# Side-chain substitutions in a nanobody against Drosophila ATG10

The starting design is a 118-residue nanobody modelled on a largely helical surface of its target, the Drosophila ubiquitin-like-conjugating enzyme ATG10.

Target sequence: MGDLSWNEFLSQAKQFYEISQELGDAWILQEKDSNPPNTFLKISQKIKNQKDLVNVEYHVVYSVSYQVPMLFLQAHRSDGSLLDLDAVWQLFMPETNSEDLYQILTQMDHPVLFRPFMALHPCRTAEVLKQFGEPSKNQVLTFISLYGPKVQLHLQNAYGLATKYT

Starting binder sequence: QVQLVESGGGLVRPGGSLRLSCAASGSISISTLFGWYRQAPGKQRELVARIATEILINYADSVKGRFTISRDNAKNAVYLQMNSLKPEDTAVYYCNAGDIDDPDADYWGQGTQVTVSS

Predicted structure:
């Protein structure tokens, strides 16, 4: 339905990565030397934050417990220091009330790296992905397209041609 | 709370073109999903096109290749370019808005009439 098995996620992440290579953007398929699930998509970009240039590293990672992709991130200032949760909220969600922010973007343990990252909360992901299953055969691409913009991660429009005509 | 106002409807000959516009206001964000629906007299309202992002777009089979949905986030506007119009496209066209974070969100405009006839 709107959820994925690990094997489906892996297959679709690989398909997404192949499109990324054809388009020439900077997505990486990262495989760790551990038992599955052990593979995730990664990309970094620089975002201007007032007087600073912040480097944001995004990971699209399979969640066994939710059976959907999840979006994890870490952000570093130009001096190399890590943005804490309040700074990440200010960067991406400055108009959102603090009580609501814990339900949207919060710190969670990365399911492959086993250390804290910031993550978009996955609670409605399967419902939303179900709505777009027919027009897109790639739920990983659908996930990134829908949820990436919340944290300024935008796919090239050319990804839509790859899914629309296959 | 979202408010939607359609415009651009009218009378056109078969084979002609129209562009519908939907002005959206209120609690609009990047999580807002837009669609165009239509209802002909005596028929059920049917989906014409839906847009979540520029790469996630659905069309009804009957309009594929002829209609194009787009959105302009700077203007909070949604468009439906309708080419090669047929008499079967005659209907009231409605703009719809939903939200990826709230599956119960469901907002409708008042509609704009499109008539395709000789």
């Amino acid at each position: 339905m709107g959820d994925l098995s690990w094997n489906e996620f892996l297959s679709q992440a690989k398909q997404f990565y192949e499109i990324s290579q054809e388009l020439g953007d900077a997505w990486i398929l990262q495989e760790k030397d551990s038992n599955p699930p052990n593979t995730f998509l990664k990309i970094s970009q620089k975002i201007k934050n007032q007087k600073d240039l912040v480097n944001v590293e995004y990971h699209v990672v399979y969640s066994v417990s939710y059976q959907v992709p999840m979006l994890f991130l870490q952000a570093h200032r130009s001096d190399g220091s890590l943005l804490d949760l309040d700074a990440v909220w200010q960067l991406f969600m400055p108009e959102t009330n603090s009580e609501d922010l814990y339900q949207i973007l919060t710190q969670m343990d990365h399911p492959v790296l086993f250390r804290p990252f910031m993550a978009l909360h996955p609670c409605r992901t399967a419902e939303v992905l179900k709505q777009f299953g027919e027009p897109s055969k790639n739920q990983v691409l659908t996930f990134i397209s829908l949820y990436g913009p919340k944290v300024q991660l935008h796919l090239q429009n050319a990804y839509g041609l790859a899914t629309k005509y296959t | 709370q979202v408010q939607l106002v359609e415009s651009g409807g009218g009378l056109v000959r078969p084979g002609g073109s129209l562009r519908l516009s939907c002005a959206a206001s209120g609690s609009i964000s990047i999580s807002t999903l837009f669609g165009w629906y239509r209802q002909a007299p005596g028929k059920q309202r049917e989906l014409v096109a839906r847009i979540a992002t520029e790469i996630l777009i659905n069309y009804a089979d009957s309009v594929k290749g002829r209609f194009t949905i787009s959105r302009d986030n700077a203007k909070n506007a949604v468009y439906l370019q309708m080419n090669s119009l047929k008499p079967e496209d005659t209907a009231v066209y409605y703009c719809n808005a939903g939200d990826i974070d709230d599956p119960d969100a469901d907002y409708w405009g008042q509609g704009t009439q499109v008539t395709v006839s000789s």

Numbering is sequential along each chain, with no antibody scheme applied. All structures and changes in binding are computed, and none has been checked by experiment.

The binder's CDR2 lies across the target: R50 and A52 rest on target F132, T53 hydrogen-bonds to target S145, and I55 and L56 cover a stretch from target T142 to G160. In CDR1, I30 meets target P149 and L33 meets target F132. In CDR3, I100 sits against target V128, L146 and Y147, while D101 forms a salt bridge with target K150.

Each variant is built on the best design so far, the incumbent, and compared with it. Substitutions always refer to the binder.

## 1. T53->N

If T53->N is made in CDR2, binding is predicted to improve. Threonine hydrogen-bonds to target S145, whereas asparagine bonds to that residue's backbone, which its longer amide side chain may reach more comfortably. Binder R50 also comes to rest on target Q131, and binder D104 gains a salt bridge with target R124. This variant becomes the incumbent.

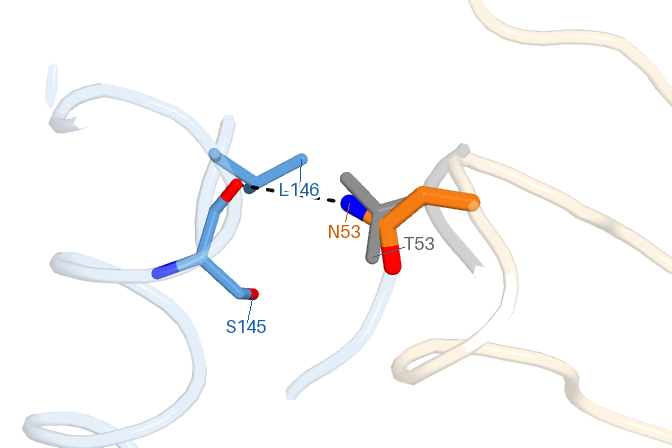
T53->N beside target S145 and L146, with the old side chain gray, the new one orange and target residues blue. The close-ups each come from a single predicted structure, whose polar contacts are dashed; the text counts only contacts that most of the models share.

## 2. R50->Y, E54->K and P103->Y

The variant combining R50->Y and E54->K in CDR2 with P103->Y in CDR3 loses much predicted affinity. Y50 keeps target F132 but gives up arginine's hydrogen bond to the backbone of target Q131. K54 still touches target N157, and Y103 adds target Q131 to proline's contacts. Binder D104 loses its salt bridge. No single substitution can be blamed, and the incumbent stays.

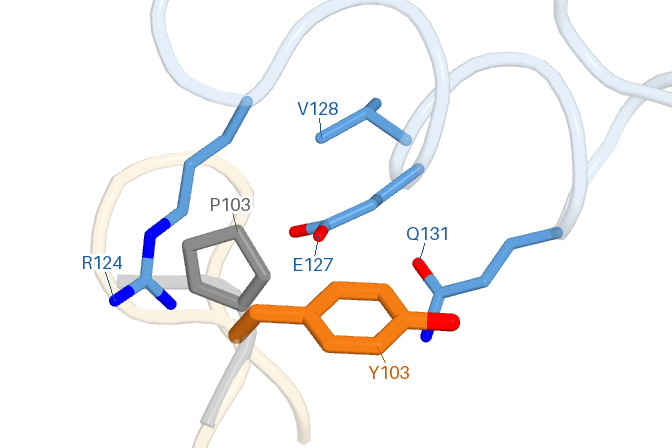
P103->Y with target R124, E127, V128 and Q131.

## 3. D101->E

For D101->E in CDR3, the computed verdict is a loss. The charge is the same, but glutamate merely lies against target K150 where aspartate forms a salt bridge. Its extra methylene may misplace the carboxylate and disturb the loop, since binder I100 also leaves target Y147 and binder D104 parts from target R124.

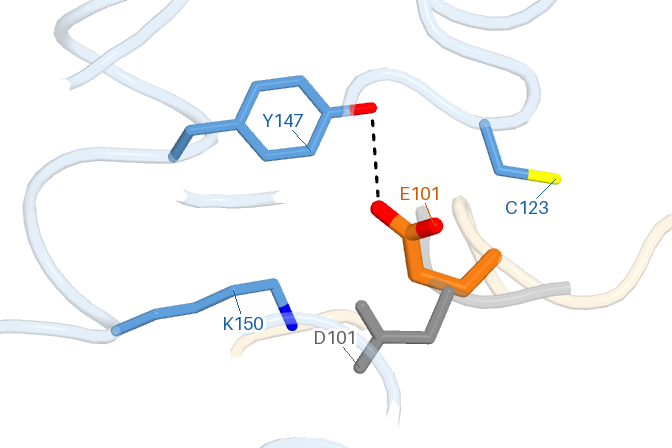
D101->E with target C123, Y147 and K150.

## 4. R50->K, I51->L and I55->E

With R50->K, I51->L and I55->E together in CDR2, modelled binding is weaker than the incumbent's. K50 lacks the hydrogen bond to target Q131, and position 51 remains marginal to the interface. I55 nestles among target S145, L155, N157, Y159 and G160, while E55 only grazes the last of these and N157. A charge in this partly nonpolar site is a plausible cause, though it is not isolated here.

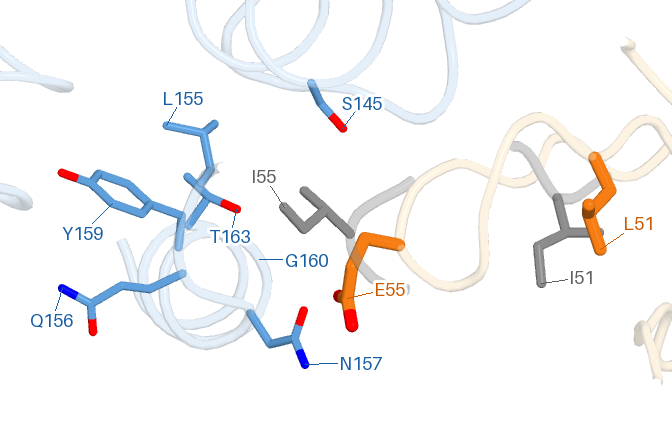
I55->E and I51->L, with target S145, L155, N157, Y159 and G160 among the residues drawn.

## 5. R50->Q

If R50->Q is made, predicted binding is comparable. Glutamine stays against target F132 but loses both the packing and the hydrogen bond at target Q131. Neither that bond nor the positive charge appears essential. The incumbent keeps R50.

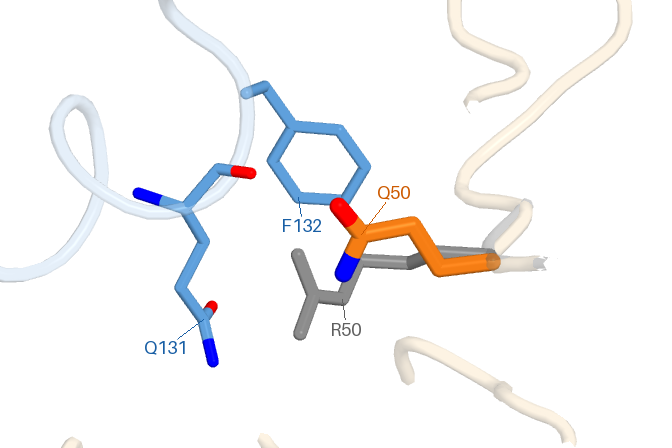
R50->Q beside target Q131 and F132.

## 6. R50->V

The R50->V variant loses predicted affinity. Like glutamine, valine retains only target F132, but this time the salt bridge from binder D104 to target R124 also disappears. The contacts at position 50 do not explain the difference; a short, branched side chain may cover the target's ring less well.

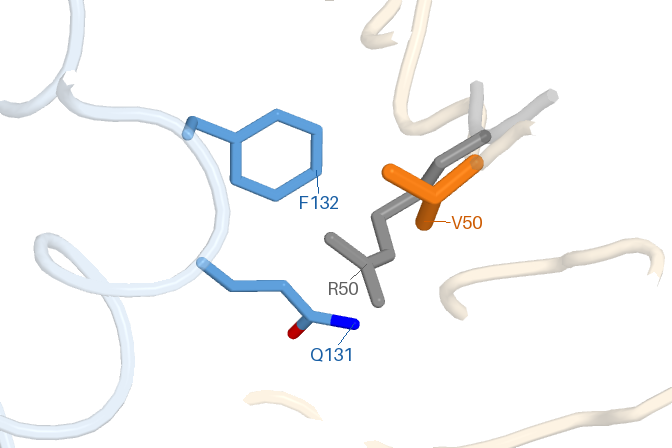
R50->V beside target Q131 and F132.

## 7. D102->T

For D102->T in CDR3, the computed verdict is neutral. Aspartate only brushes target R124, and threonine has no lasting contact, as suits a position at the edge of the interface. New contacts from binder N58 to target F132 and binder P103 to target V128 bring no clear benefit, so D102 stays.

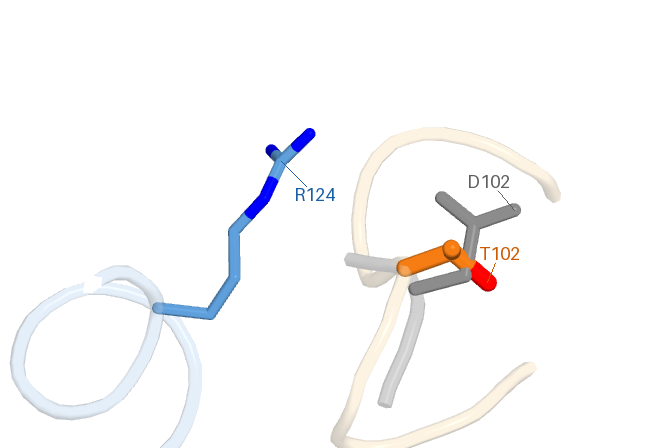
D102->T near target R124.

## 8. N58->Y

With N58->Y in CDR2, modelled binding is essentially unchanged. Tyrosine rests on target P135 just as asparagine does, so the larger ring finds no new partner. Binder N53 loses its bond to the backbone of target S145, which cautions against crediting that bond alone for the first improvement. The substitution is not kept.

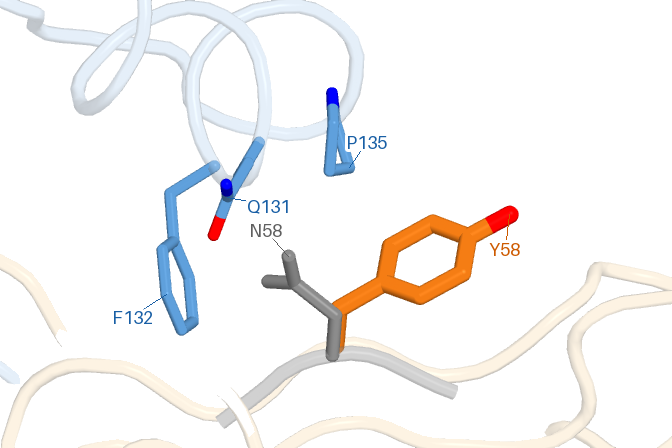
N58->Y with target Q131, F132 and P135.

## 9. I55->Q

If I55->Q is made, binding is expected to be poorer. Glutamine hydrogen-bonds to target N157 and the backbone of target L155, but abandons isoleucine's packing against target S145, L155, Y159 and G160. Hydrogen bonds must repay the cost of displacing water, and these apparently cannot replace a close nonpolar fit.

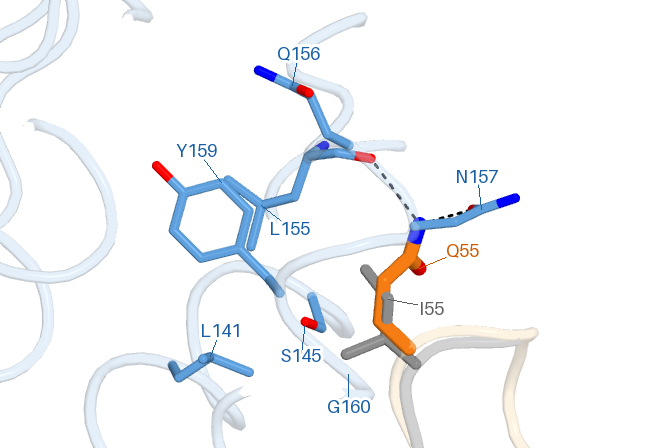
I55->Q among target residues including S145, L155, N157, Y159 and G160.

## 10. D101->F

The D101->F variant keeps about the same predicted affinity. It trades the salt bridge with target K150 for packing against target I104, L120, Y147 and K150, a largely nonpolar patch suited to an aromatic ring. Elsewhere, binder D99 gains a backbone hydrogen bond to target R124 as binder D104 loses its salt bridge. Gains and losses seem to balance, and the incumbent retains D101.

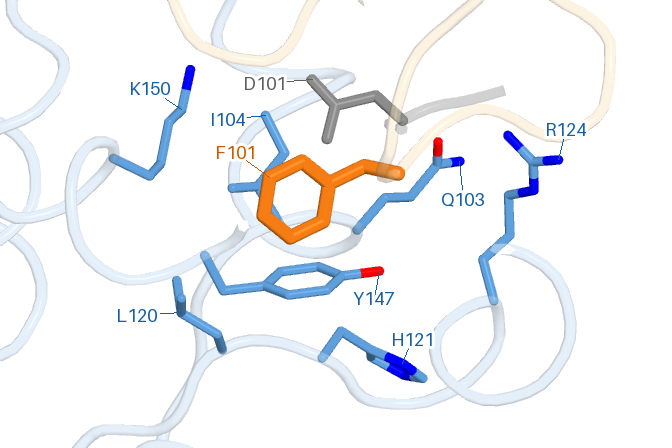
D101->F among target residues including I104, L120, Y147 and K150.

## 11. N58->Y, I100->L and D104->G

For N58->Y, I100->L and D104->G combined, the computed verdict is a loss. Y58 has no stable contact here, L100 keeps target V128 and L146 but misses Y147, and G104 gives up the salt bridge with target R124. Because N58->Y alone is neutral, suspicion falls on the CDR3 substitutions, which this variant cannot separate.

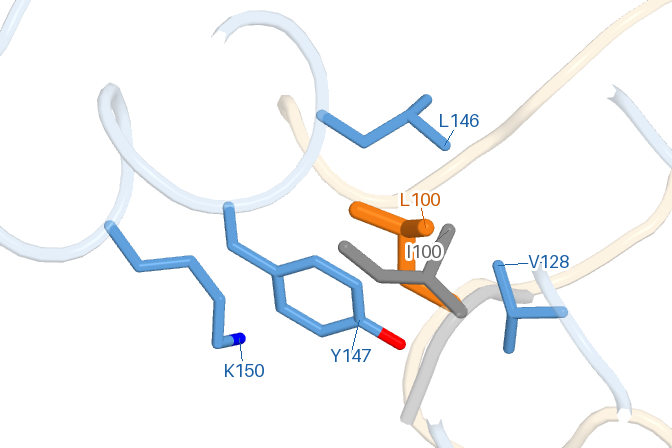
I100->L with target V128, L146, Y147 and K150.

## 12. I55->Y

With I55->Y, modelled binding is far weaker. Tyrosine makes hydrogen bonds like those of glutamine and still touches target S145 and G160, but no longer packs against target L155 or Y159. Neighboring binder L56 also comes away from target S145. The ring is probably too bulky for a site that accommodates a compact aliphatic side chain.

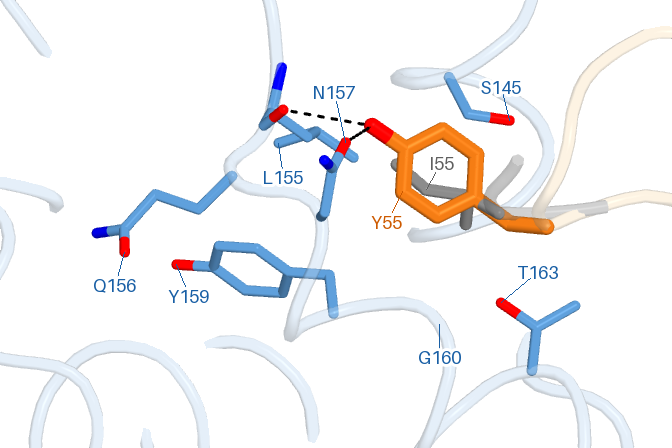
I55->Y among target residues including S145, L155, N157, Y159 and G160.

## 13. D104->W

If D104->W is made in CDR3, predicted binding is poorer. Aspartate pairs with target R124, although it also lies near the like charge of target E127. Tryptophan removes both interactions and finds no stable contact. The lost salt bridge may contribute, but the D101->F variant tolerates that loss, so unused bulk may matter too.

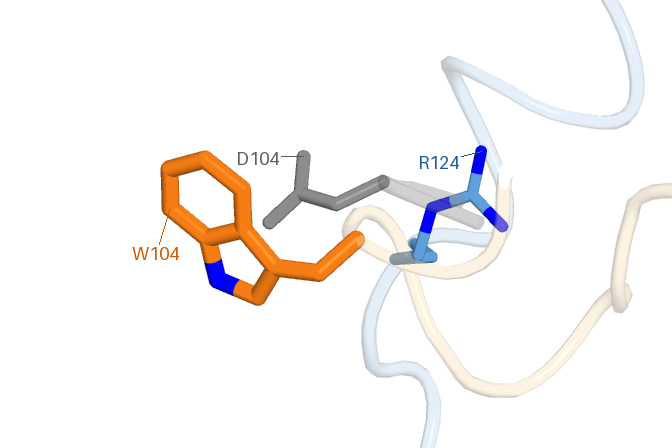
D104->W near target R124.

## 14. L56->A

The L56->A variant gains a great deal of predicted affinity. Leucine in this CDR2 position touches target F132, T142, S145 and L146; alanine keeps only F132 and L146. Meanwhile binder I55 reaches target L141 and leaves N157, N53 adds a hydrogen bond to target S145, and I30 meets target K150. Removing bulk seems to let the binder settle more closely, even though binder D104 loses its salt bridge. This variant becomes the incumbent.

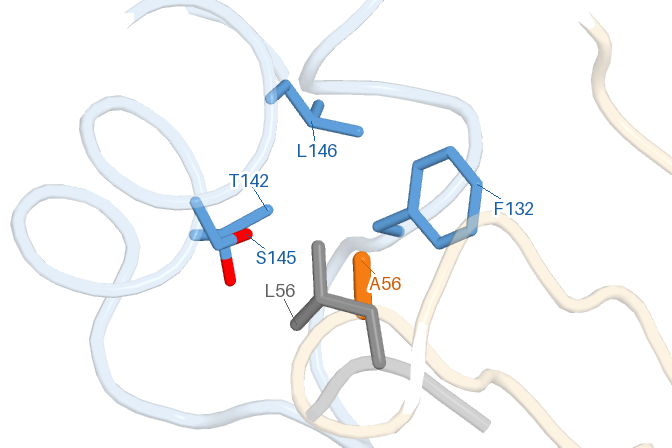
L56->A with target F132, T142, S145 and L146.

## 15. A56->V

For A56->V, the computed verdict is a large loss. Valine restores contact with target T142, while binder I30 and S31 lose target K150 and binder I100 loses target Y147. Both leucine and valine touch T142 and fare much worse than alanine, suggesting that extra bulk here props the surfaces apart. A56 stays.

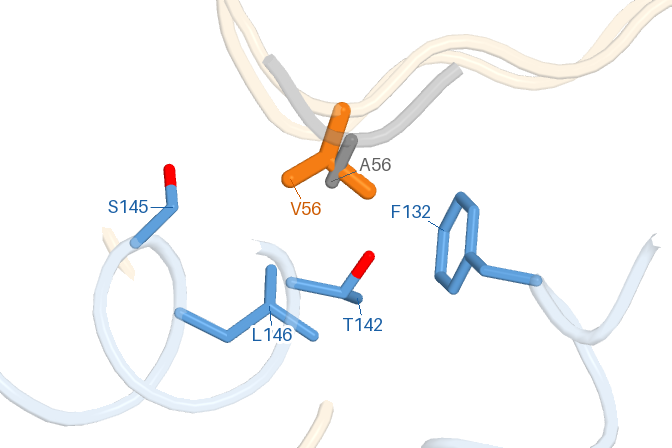
A56->V with target F132, T142, S145 and L146.

## 16. L33->Y, N58->L and D101->F

With L33->Y, N58->L and D101->F together, modelled binding improves. Y33 in CDR1 keeps leucine's contact with target F132, now ring against ring. L58 exchanges a hydrogen bond to the backbone of target Q131 for contact with target E134, while staying on F132. F101 again replaces the salt bridge with packing on target I104, L120, Y147 and K150.

Broader nonpolar coverage may explain the gain, but D101->F alone is neutral on the earlier incumbent and the other substitutions are untested singly. All three enter the new incumbent.

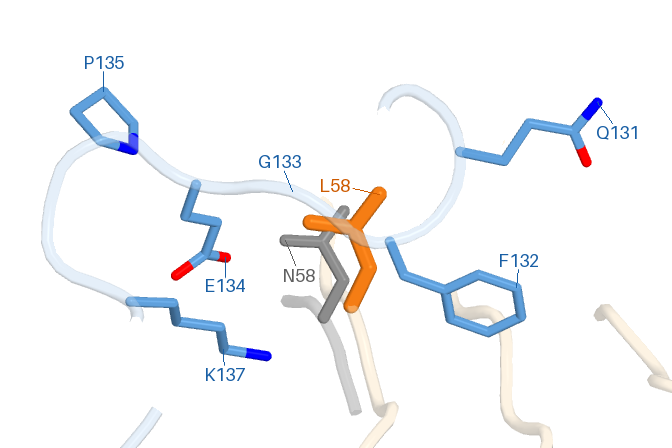
N58->L with target residues including Q131, F132, E134 and P135.

## 17. Y33->G, E54->R and I100->V

If Y33->G, E54->R and I100->V are made, binding is expected to be poorer. Glycine scarcely reaches target F132, and V100 keeps target V128 and Y147 but loses L146. Position 54 is peripheral with either charge. Thinner nonpolar packing is a likely cause, though the contributions cannot be separated. The incumbent stands.

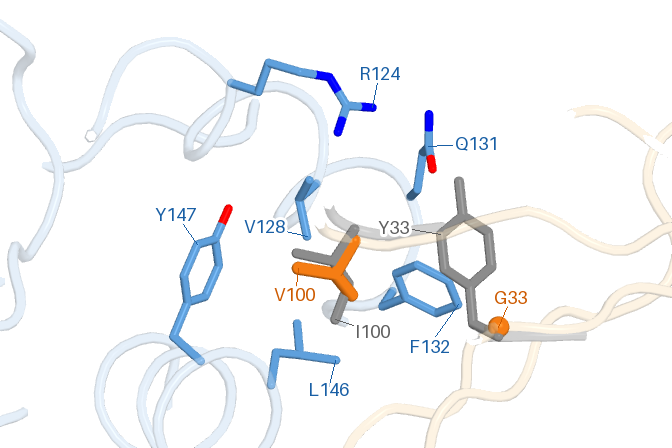
I100->V and Y33->G with target residues including V128, F132, L146 and Y147.

## The final design

The best design is variant 16, carrying L33->Y, T53->N, L56->A, N58->L and D101->F. It is predicted to bind far better than the starting design, and its interface is modelled with confidence.

Final binder sequence: QVQLVESGGGLVRPGGSLRLSCAASGSISISTYFGWYRQAPGKQRELVARIANEIAILYADSVKGRFTISRDNAKNAVYLQMNSLKPEDTAVYYCNAGDIFDPDADYWGQGTQVTVSS

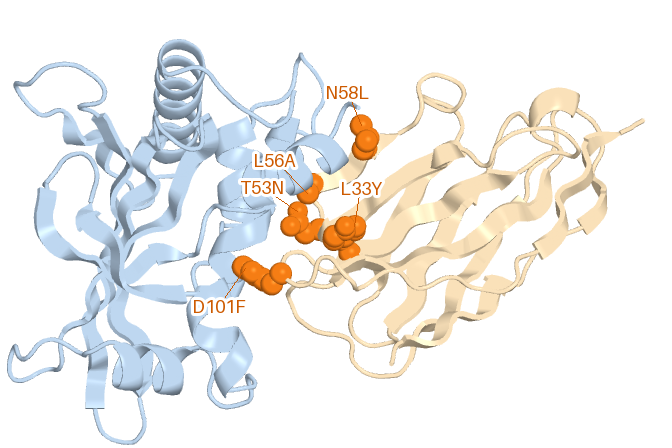
The final complex, with the target pale blue, the binder pale orange and side chains that differ from the start as orange spheres.

## What this target wants from a binder

The predictions favor a close, largely nonpolar fit around target F132 and the helix bearing S145, L146 and Y147. The clearest preferences are in CDR2: a very small side chain at binder position 56, isoleucine at 55 against target L141, L155 and Y159, and asparagine over threonine at 53 beside target S145.

Binder Y33, R50, A52 and L58 surround target F132, with glutamine tolerated at 50. In CDR3, I100 spans target V128, L146 and Y147, although its replacements are tested only in combination. Position 101 accepts either aspartate paired with target K150 or phenylalanine on the adjoining nonpolar patch.

The predictions disfavor leucine or valine at binder position 56, polar or aromatic replacements at 55, valine at 50, glutamate at 101 and tryptophan at 104. On this surface, added hydrogen bonds or bulk appear to be of little use when they disturb the fit of neighboring side chains.